Side-chain preferences in a minibinder for a response regulator domain

A proline stands in a surface loop of the target, flanked by a lysine and a phenylalanine and close to a helix that bears both hydrophobic and acidic side chains. The target is a response regulatory domain-containing protein from Pseudomonadota, and its partner here is an 81-residue minibinder. All structures and binding effects are model predictions, and experiments might show something different.

Target sequence: MTPFVGVRVLVVEDEGAVALLIEDMLEEFGCEVVASVARLAAARDMAGSVQVDLAILDVNLAGERVFPVAEILRGRHIPFLFSTGYGASGLPAEYAGCPVLHKPFSQSELQQKIAVTLTGARESGLAASTDGD

Starting binder sequence: SRLLAYVEVLRSFFKKSGKWKPDDLEYVVKIIKRAAGTEPAKEAARELIELIEKIQAKLDLSEEDRKRFNEQKAELKEVLQ

Folding the sequences together gives this model.
């Protein structure tokens, strides 16, 4: 059926067609794509204000690294997963436990990684305060 | 067309990755089939069949994966009808 009805997602991906493909897959899961941004500056701004349940972060945004965005989301207790391509080396040590989706990936792999990301947040955060809603 | 753009995403990934399985194409095959009867769907089907043939020629595929790729090509060929 639709495994993630009402889950709000931030997509950070610099390749437009890749972003659209991810958005289409997410819509089939019942997700709401709240924003999709392609550049580091816009992604940082959105990460500071967006109301989402998780983010999908492409590690390389047009030659820039996404980690400043990840730090903002971490401070807001918003869970995230990384999307990486092309034999990418491991993440920096502070992100070693974060879920990673390697390109190319299937719709089922995307679904599985989202589930892992949301489950990890519940276990570590114990439904962190919702006072921002 | 959006369908052709998605096939080009897959083609770009193929140029940069040495690992491929039929699951990676499954979603795009599905949405092409949903648009059967349109010219964008036929164009995307032809391009995806070509990509699958390149994958099969370049990679040492398991018997199961080769069979699944052949099934995907057959599904896409029906879109060309």
């Amino acid at each position: 059926m639709t495994p993630f009805v009402g889950v709000r997602v931030l997509v950070v991906e610099d390749e437009g067609a890749v972003a659209l493909l991810i958005e289409d897959m997410l819509e089939e899961f019942g997700c709401e794509v709240v924003a999709s941004v392609a550049r580091l500056a816009a992604a940082r701004d959105m990460a500071g204000s967006v109301q989402v349940d998780l983010a999908i972060l492409d590690v390389n945004l047009a030659g820039e690294r996404v980690f400043p965005v990840a730090e903002i989301l971490r401070g807001r207790h918003i869970p995230f997963l990384f999307s990486t391509g092309y034999g990418a080396s491991g993440l920096p040590a502070e992100y070693a436990g974060c879920p990673v989706l390697h390109k190319p990936f299937s719709q089922s792999e995307l679904q599985q990684k989202i589930a892992v990301t949301l489950t990890g947040a519940r276990e570590s955060g114990l439904a962190a305060s919702t006072d921002g809603d | 067309s959006r369908l052709l753009a998605y096939v080009e995403v897959l083609r770009s990934f193929f140029k940069k990755s040495g690992k491929w399985k039929p699951d990676d194409l499954e979603y795009v095959v599905k949405i092409i089939k949903r648009a059967a009867g349109t010219e964008p769907a036929k164009e995307a089907a032809r391009e995806l069949i070509e990509l699958i043939e390149k994958i099969q020629a370049k990679l040492d595929l398991s018997e199961e994966d080769r069979k699944r790729f052949n099934e995907q090509k057959a599904e896409l060929k029906e879109v060309l009808q």

In the starting design, the binder's first helix lays Y6, V9 and F13 across the target, while R2 forms a salt bridge with target D24. Binder W20, in the following loop, rests on the proline, target P104. The second helix brings Y27 against the target's helical surface and pairs K30 and R34 with target E28. Each round makes one mutation in the best design so far.

Round 1 changes Y to F at position 27, and the predicted interface is much more stable. Both rings pack against target L21, D24, M25, E28 and Q107, but phenylalanine lacks the hydroxyl that hydrogen bonds to E28. In this setting, that bond may not repay the cost of taking polar groups out of water. F27 is carried forward.

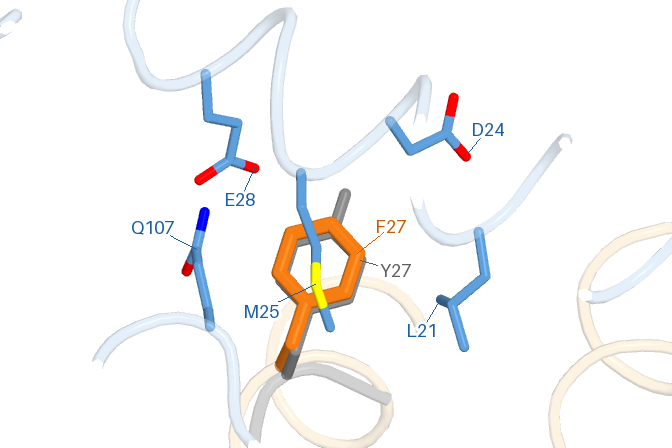
Y to F at position 27, with the old side chain in gray, the new one in orange, and target L21, D24, M25, E28 and Q107 in blue. Dashes in these pictures mark polar contacts in a single prediction; some don't hold up in repeat predictions, and the text doesn't count them.

For round 2, V to T at position 28, the prediction is that binding goes down. Either residue, on the binder's second helix, only grazes target L21, so the contacts do not explain the loss. Threonine replaces a methyl group with a hydroxyl and may suit the binder's own packing less well. V28 stays.

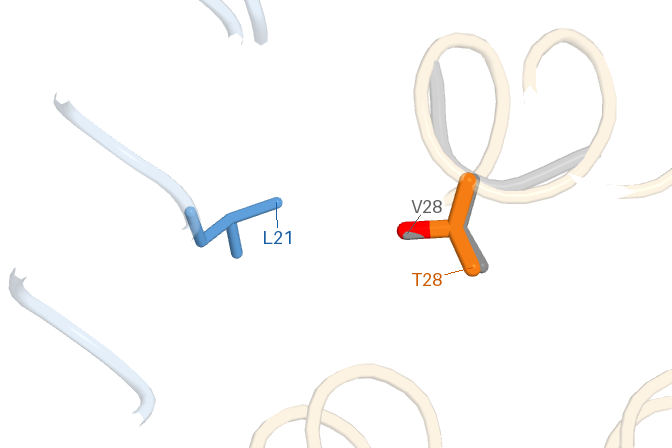
V to T at position 28, shown with target L21.

In round 3, R to M at position 2 puts the expected affinity far below that of the best design so far. Arginine pairs with target D24, whereas the methionine variant cannot be placed on the target with confidence. The mutation both removes a charge and adds a hydrophobic group, and this round alone cannot separate the two effects. R2 is retained.

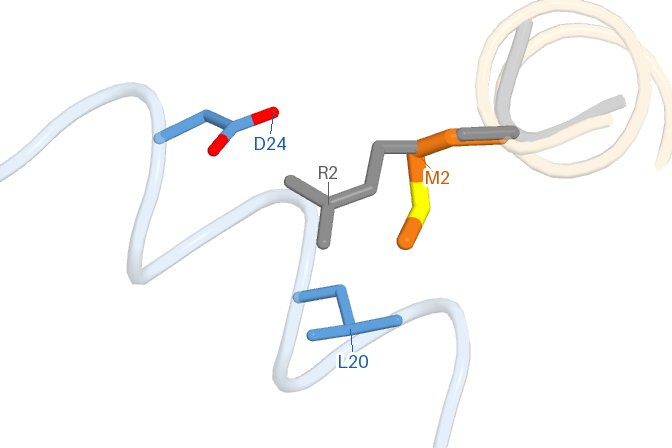
R to M at position 2, with the variant laid onto the earlier design's pose beside target L20 and D24.

Round 4 mutates K to F at position 19, which reduces modelled binding. This binder loop residue makes only glancing contact with target P104 before and after. The contacts offer no clear cause, although an aromatic ring with little to pack against may be a poor substitute for a well-solvated lysine. K19 remains.

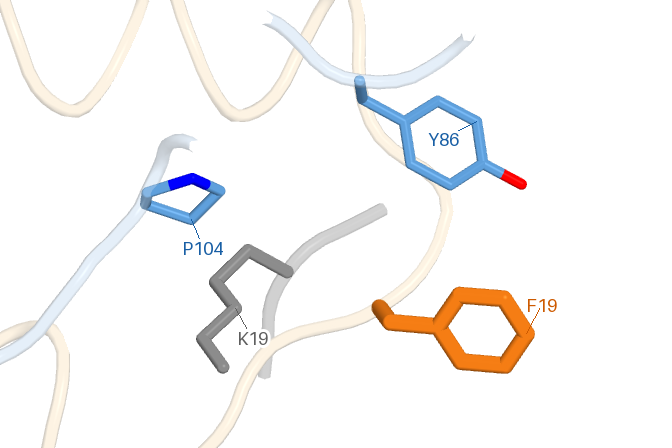
K to F at position 19, shown with target Y86 and P104.

After F to W at position 13 in round 5, the computed interface is more stable. Tryptophan keeps the contacts that phenylalanine makes from the first helix with target V18, K103 and P104, and it also reaches target F105. Binder S17 now packs against P104 as well. The larger ring system seems to cover the target's proline loop more fully, and W13 joins F27 in the best design so far.

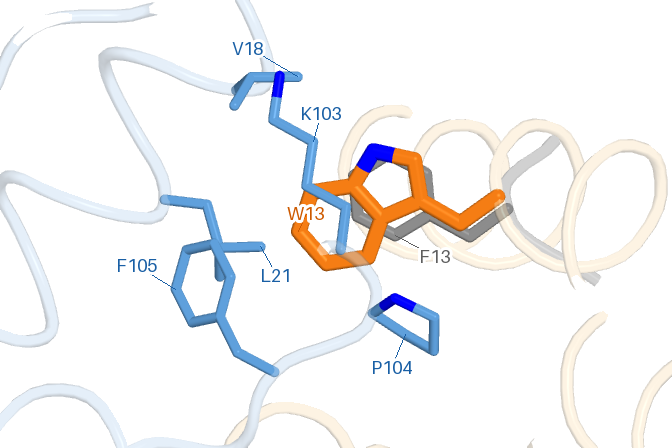
F to W at position 13, among target V18, L21, K103, P104 and F105.

Round 6 changes I to L at position 31, and predicted binding is flat. Isoleucine, on the second helix, has no persistent contact with the target, and leucine only brushes target D24 and E28. Exchanging these isomers at the margin of the interface appears to matter little, so I31 stays.

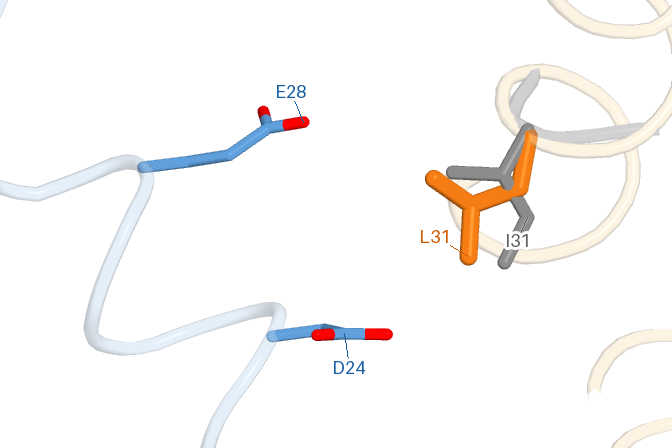
I to L at position 31, shown with target D24 and E28.

With G to K at position 18 in round 7, the computed affinity stands level with that of the best design so far. The glycine, in the binder's loop, lies just within reach of target Y86, while lysine finds no lasting partner. The added side chain probably faces solvent, and it is not adopted.

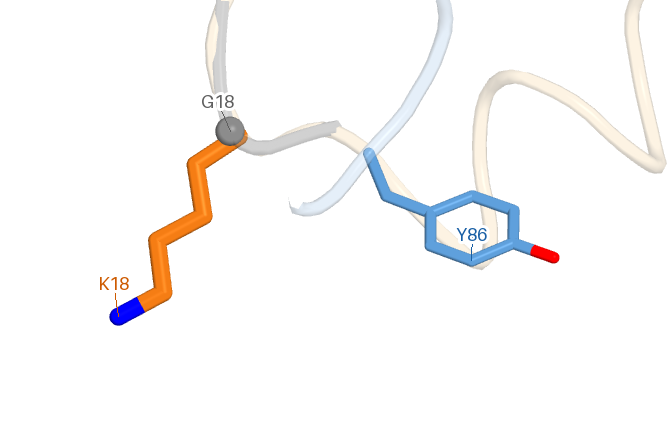
G to K at position 18, shown with target Y86.

Round 8 mutates F to W at position 27, which sharply reduces predicted binding. Tryptophan still packs against target D24, M25, E28 and Q107 and gains a hydrogen bond to E28, but it loses target L21. Binder K30 also loses its hydrogen bond to target Q107. The bulkier ring seems unable to sit where phenylalanine does, giving up hydrophobic contact and disturbing a neighbour. F27 is kept.

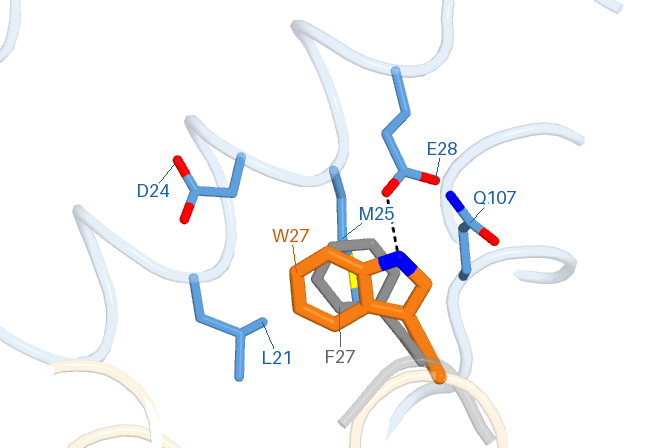
F to W at position 27, among target L21, D24, M25, E28 and Q107.

In round 9, W to E at position 13 leaves the modelled interface far less stable. The packing against target V18, K103, P104 and F105 disappears, as does that of binder S17 against P104. Glutamate instead lies near target E15, which carries the same charge. Lost packing and repulsion probably both contribute, and W13 remains.

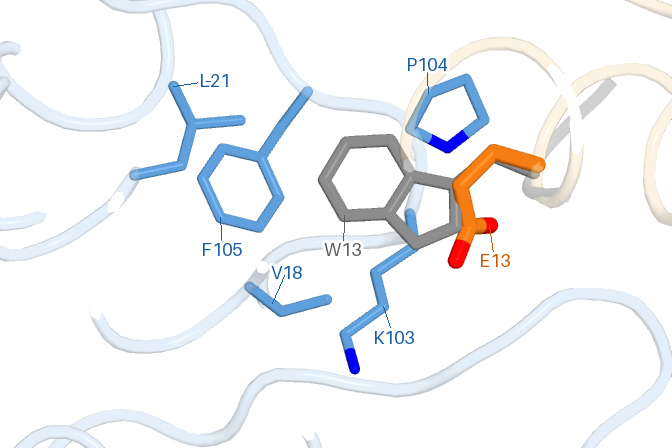
W to E at position 13, among target V18, L21, K103, P104 and F105.

For round 10, W to M at position 20, the prediction is that binding goes up. Methionine rests on target P104 just as tryptophan does, while binder W13 loses its contact with target V18 and binder S17 no longer packs against P104. These losses do not account for a gain, though a flexible side chain may fit the proline with less strain in the binder's loop. M20 is carried forward with W13 and F27.

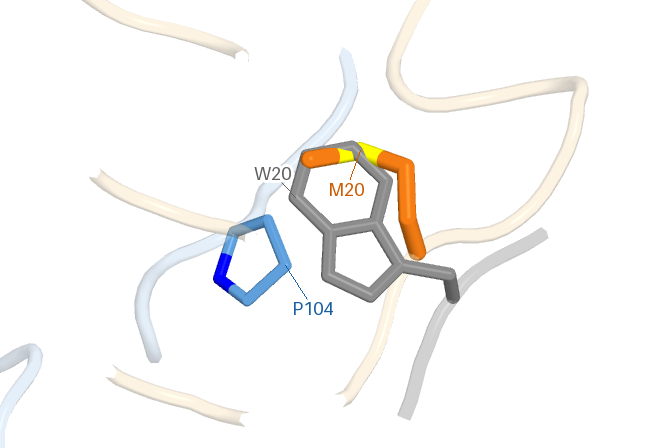
W to M at position 20, shown with target P104.

Round 11 changes F to Y at position 27, and the predicted interface is about as stable as before. Tyrosine packs against the same target residues as phenylalanine, and binder W13 regains target V18. This reverses the mutation of round 1 without undoing its benefit, but the binder now carries W13 and M20, and the tyrosine makes no hydrogen bond to target E28. The cost of the hydroxyl may therefore depend on how the surrounding interface seats the ring. F27 stays.

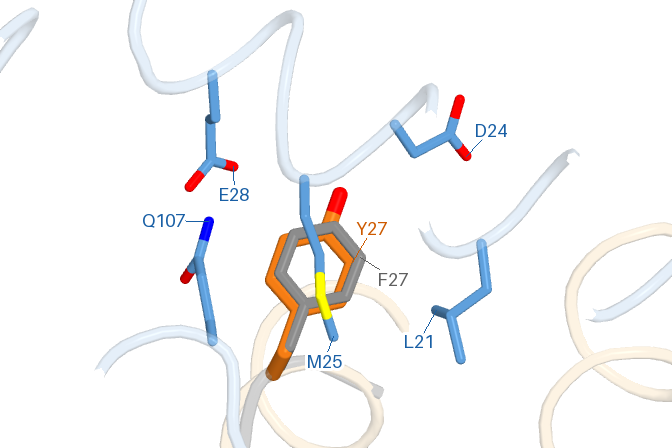
F to Y at position 27, among target L21, D24, M25, E28 and Q107.

With F to R at position 27 in round 12, computed binding is steeply down. Phenylalanine lies across a patch that includes target L21 and M25, whereas no reliable bound arrangement emerges for the arginine variant. Although target D24 and E28 offer negative charge, the patch apparently calls for a compact ring more than for a cation. The mutation is set aside.

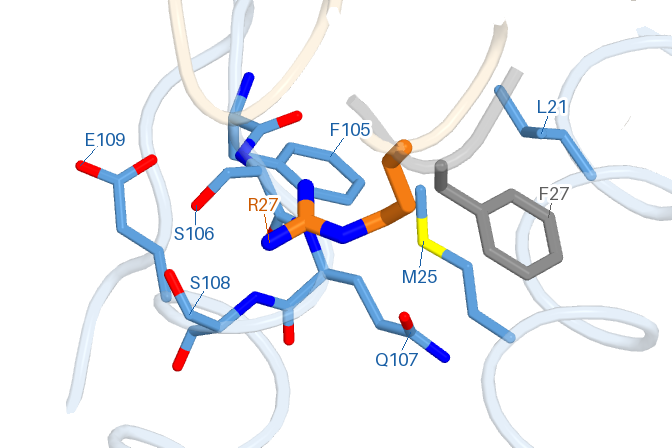
F to R at position 27, with the variant laid onto the earlier design's pose among target L21, M25, F105, S106, Q107, S108 and E109.

In round 13, R to N at position 2 leaves the expected affinity level with that of the best design so far. The salt bridge to target D24 is gone, and asparagine only skims target L20. The bridge thus appears dispensable, which suggests that methionine's poor showing in round 3 owes more to its hydrophobicity than to the missing charge. R2 is retained.

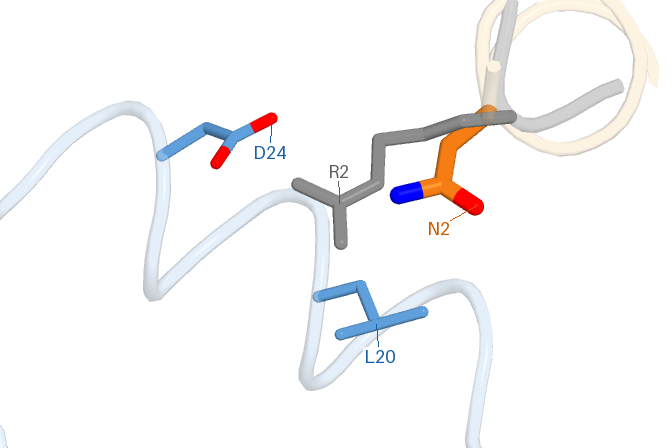
R to N at position 2, shown with target L20 and D24.

Round 14 mutates D to Q at binder position 24, which does essentially nothing to predicted binding. The aspartate, on the second helix, packs against target P104 and sits near the like charge of target E109. Glutamine hydrogen bonds to E109 and to the backbone of P104, and extends the packing to target F105 and S106, while binder W13 regains target V18. The richer contacts bring no clear gain, perhaps because exposed hydrogen bonds merely replace those made with water. The binder keeps its aspartate.

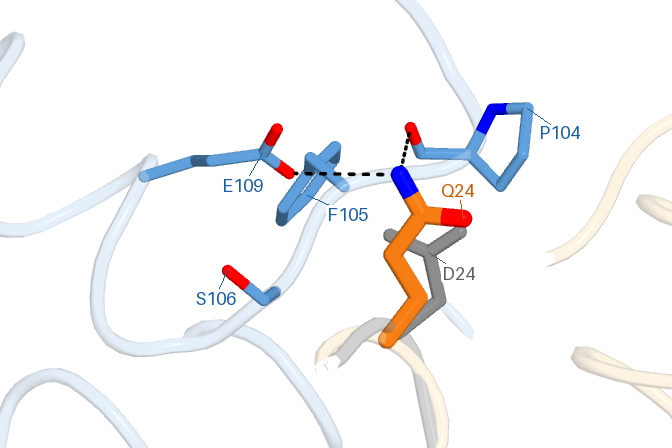
D to Q at binder position 24, shown with target P104, F105, S106 and E109.

Round 15 returns to I to L at position 31, now alongside M20, and the modelled interface is about as stable as before. Isoleucine here grazes target E28, leucine grazes target D24 and E28, and binder W13 again picks up target V18. As in round 6, the position seems too peripheral for the exchange to matter, and I31 stays.

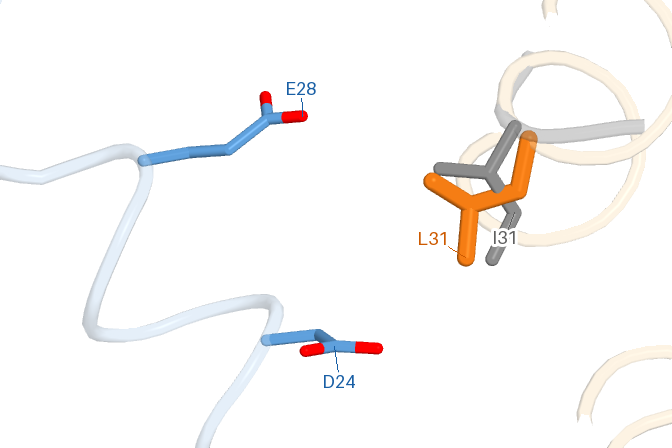
I to L at position 31, beside target D24 and E28.

For round 16, K to Q at position 19, predicted binding is flat. Both side chains make only marginal contact with target P104. Together with round 4, this suggests that the loop position can do without a positive charge but suits a flexible polar residue better than an aromatic one. K19 remains.

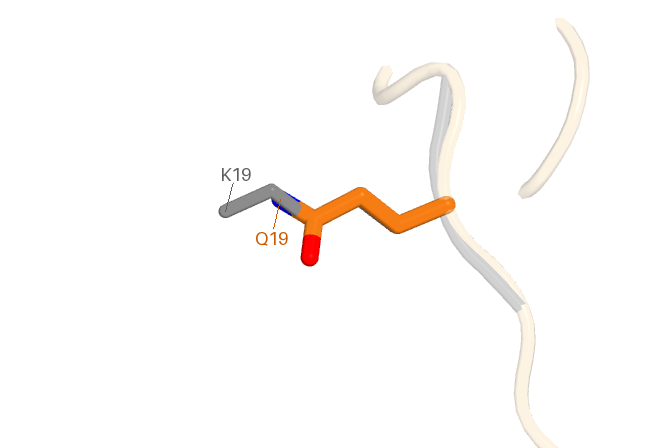
K to Q at position 19, with no target residue close enough to be drawn.

In round 17, R to F at position 2 puts the computed affinity far below that of the best design so far. Where the arginine design forms its salt bridge with target D24, the variant has no dependable placement from which to read contacts. Phenylalanine thus behaves like methionine and unlike asparagine, supporting the inference that this position prefers a polar side chain. R2 is kept.

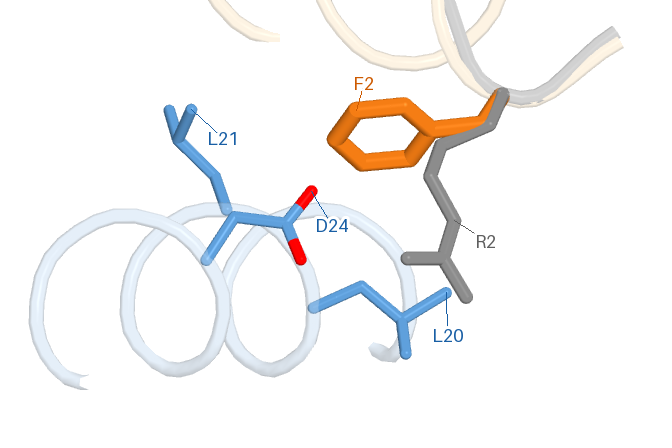
R to F at position 2, with the variant laid onto the earlier design's pose beside target L20, L21 and D24.

The best design overall is that of round 10, which combines Y to F at position 27, F to W at position 13 and W to M at position 20. It is predicted to bind far better than the starting design, and its interface is modelled with confidence.

Final binder sequence: SRLLAYVEVLRSWFKKSGKMKPDDLEFVVKIIKRAAGTEPAKEAARELIELIEKIQAKLDLSEEDRKRFNEQKAELKEVLQ

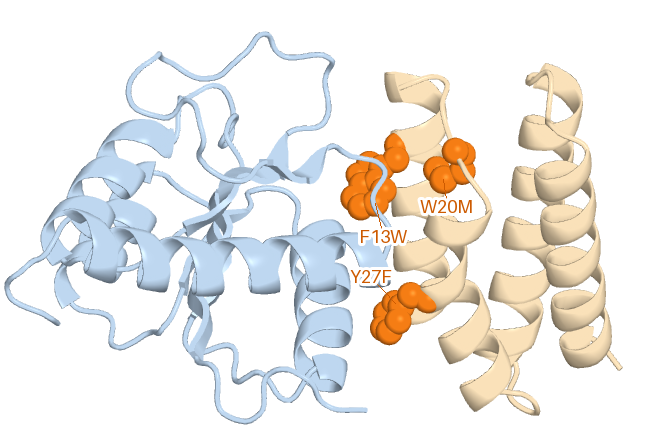
The whole final complex, with the target in pale blue, the binder in pale orange, and the side chains that differ from the start as orange spheres.

The predictions favor a binder that covers both the target's helical patch and its proline loop with side chains of suitable size. Binder position 27 is best served by a single aromatic ring against target L21 and M25, with tyrosine matching phenylalanine only in the later design. Position 13 favors the larger ring system of tryptophan against target K103, P104 and F105, and position 20 favors methionine over tryptophan on P104. Around these, binder Y6 and V9 pack against the target helix, K16 meets target Y86, and K30 and R34 pair with target E28, although no round tests their contributions.

The predictions also favor polar side chains at binder positions 2 and 19, and valine over threonine at 28. The substitutions tried at binder positions 18, 24 and 31 make little difference, even where they add hydrogen bonds. The choices to avoid are tryptophan or arginine at 27, glutamate at 13 beside target E15, methionine or phenylalanine at 2, and phenylalanine at 19.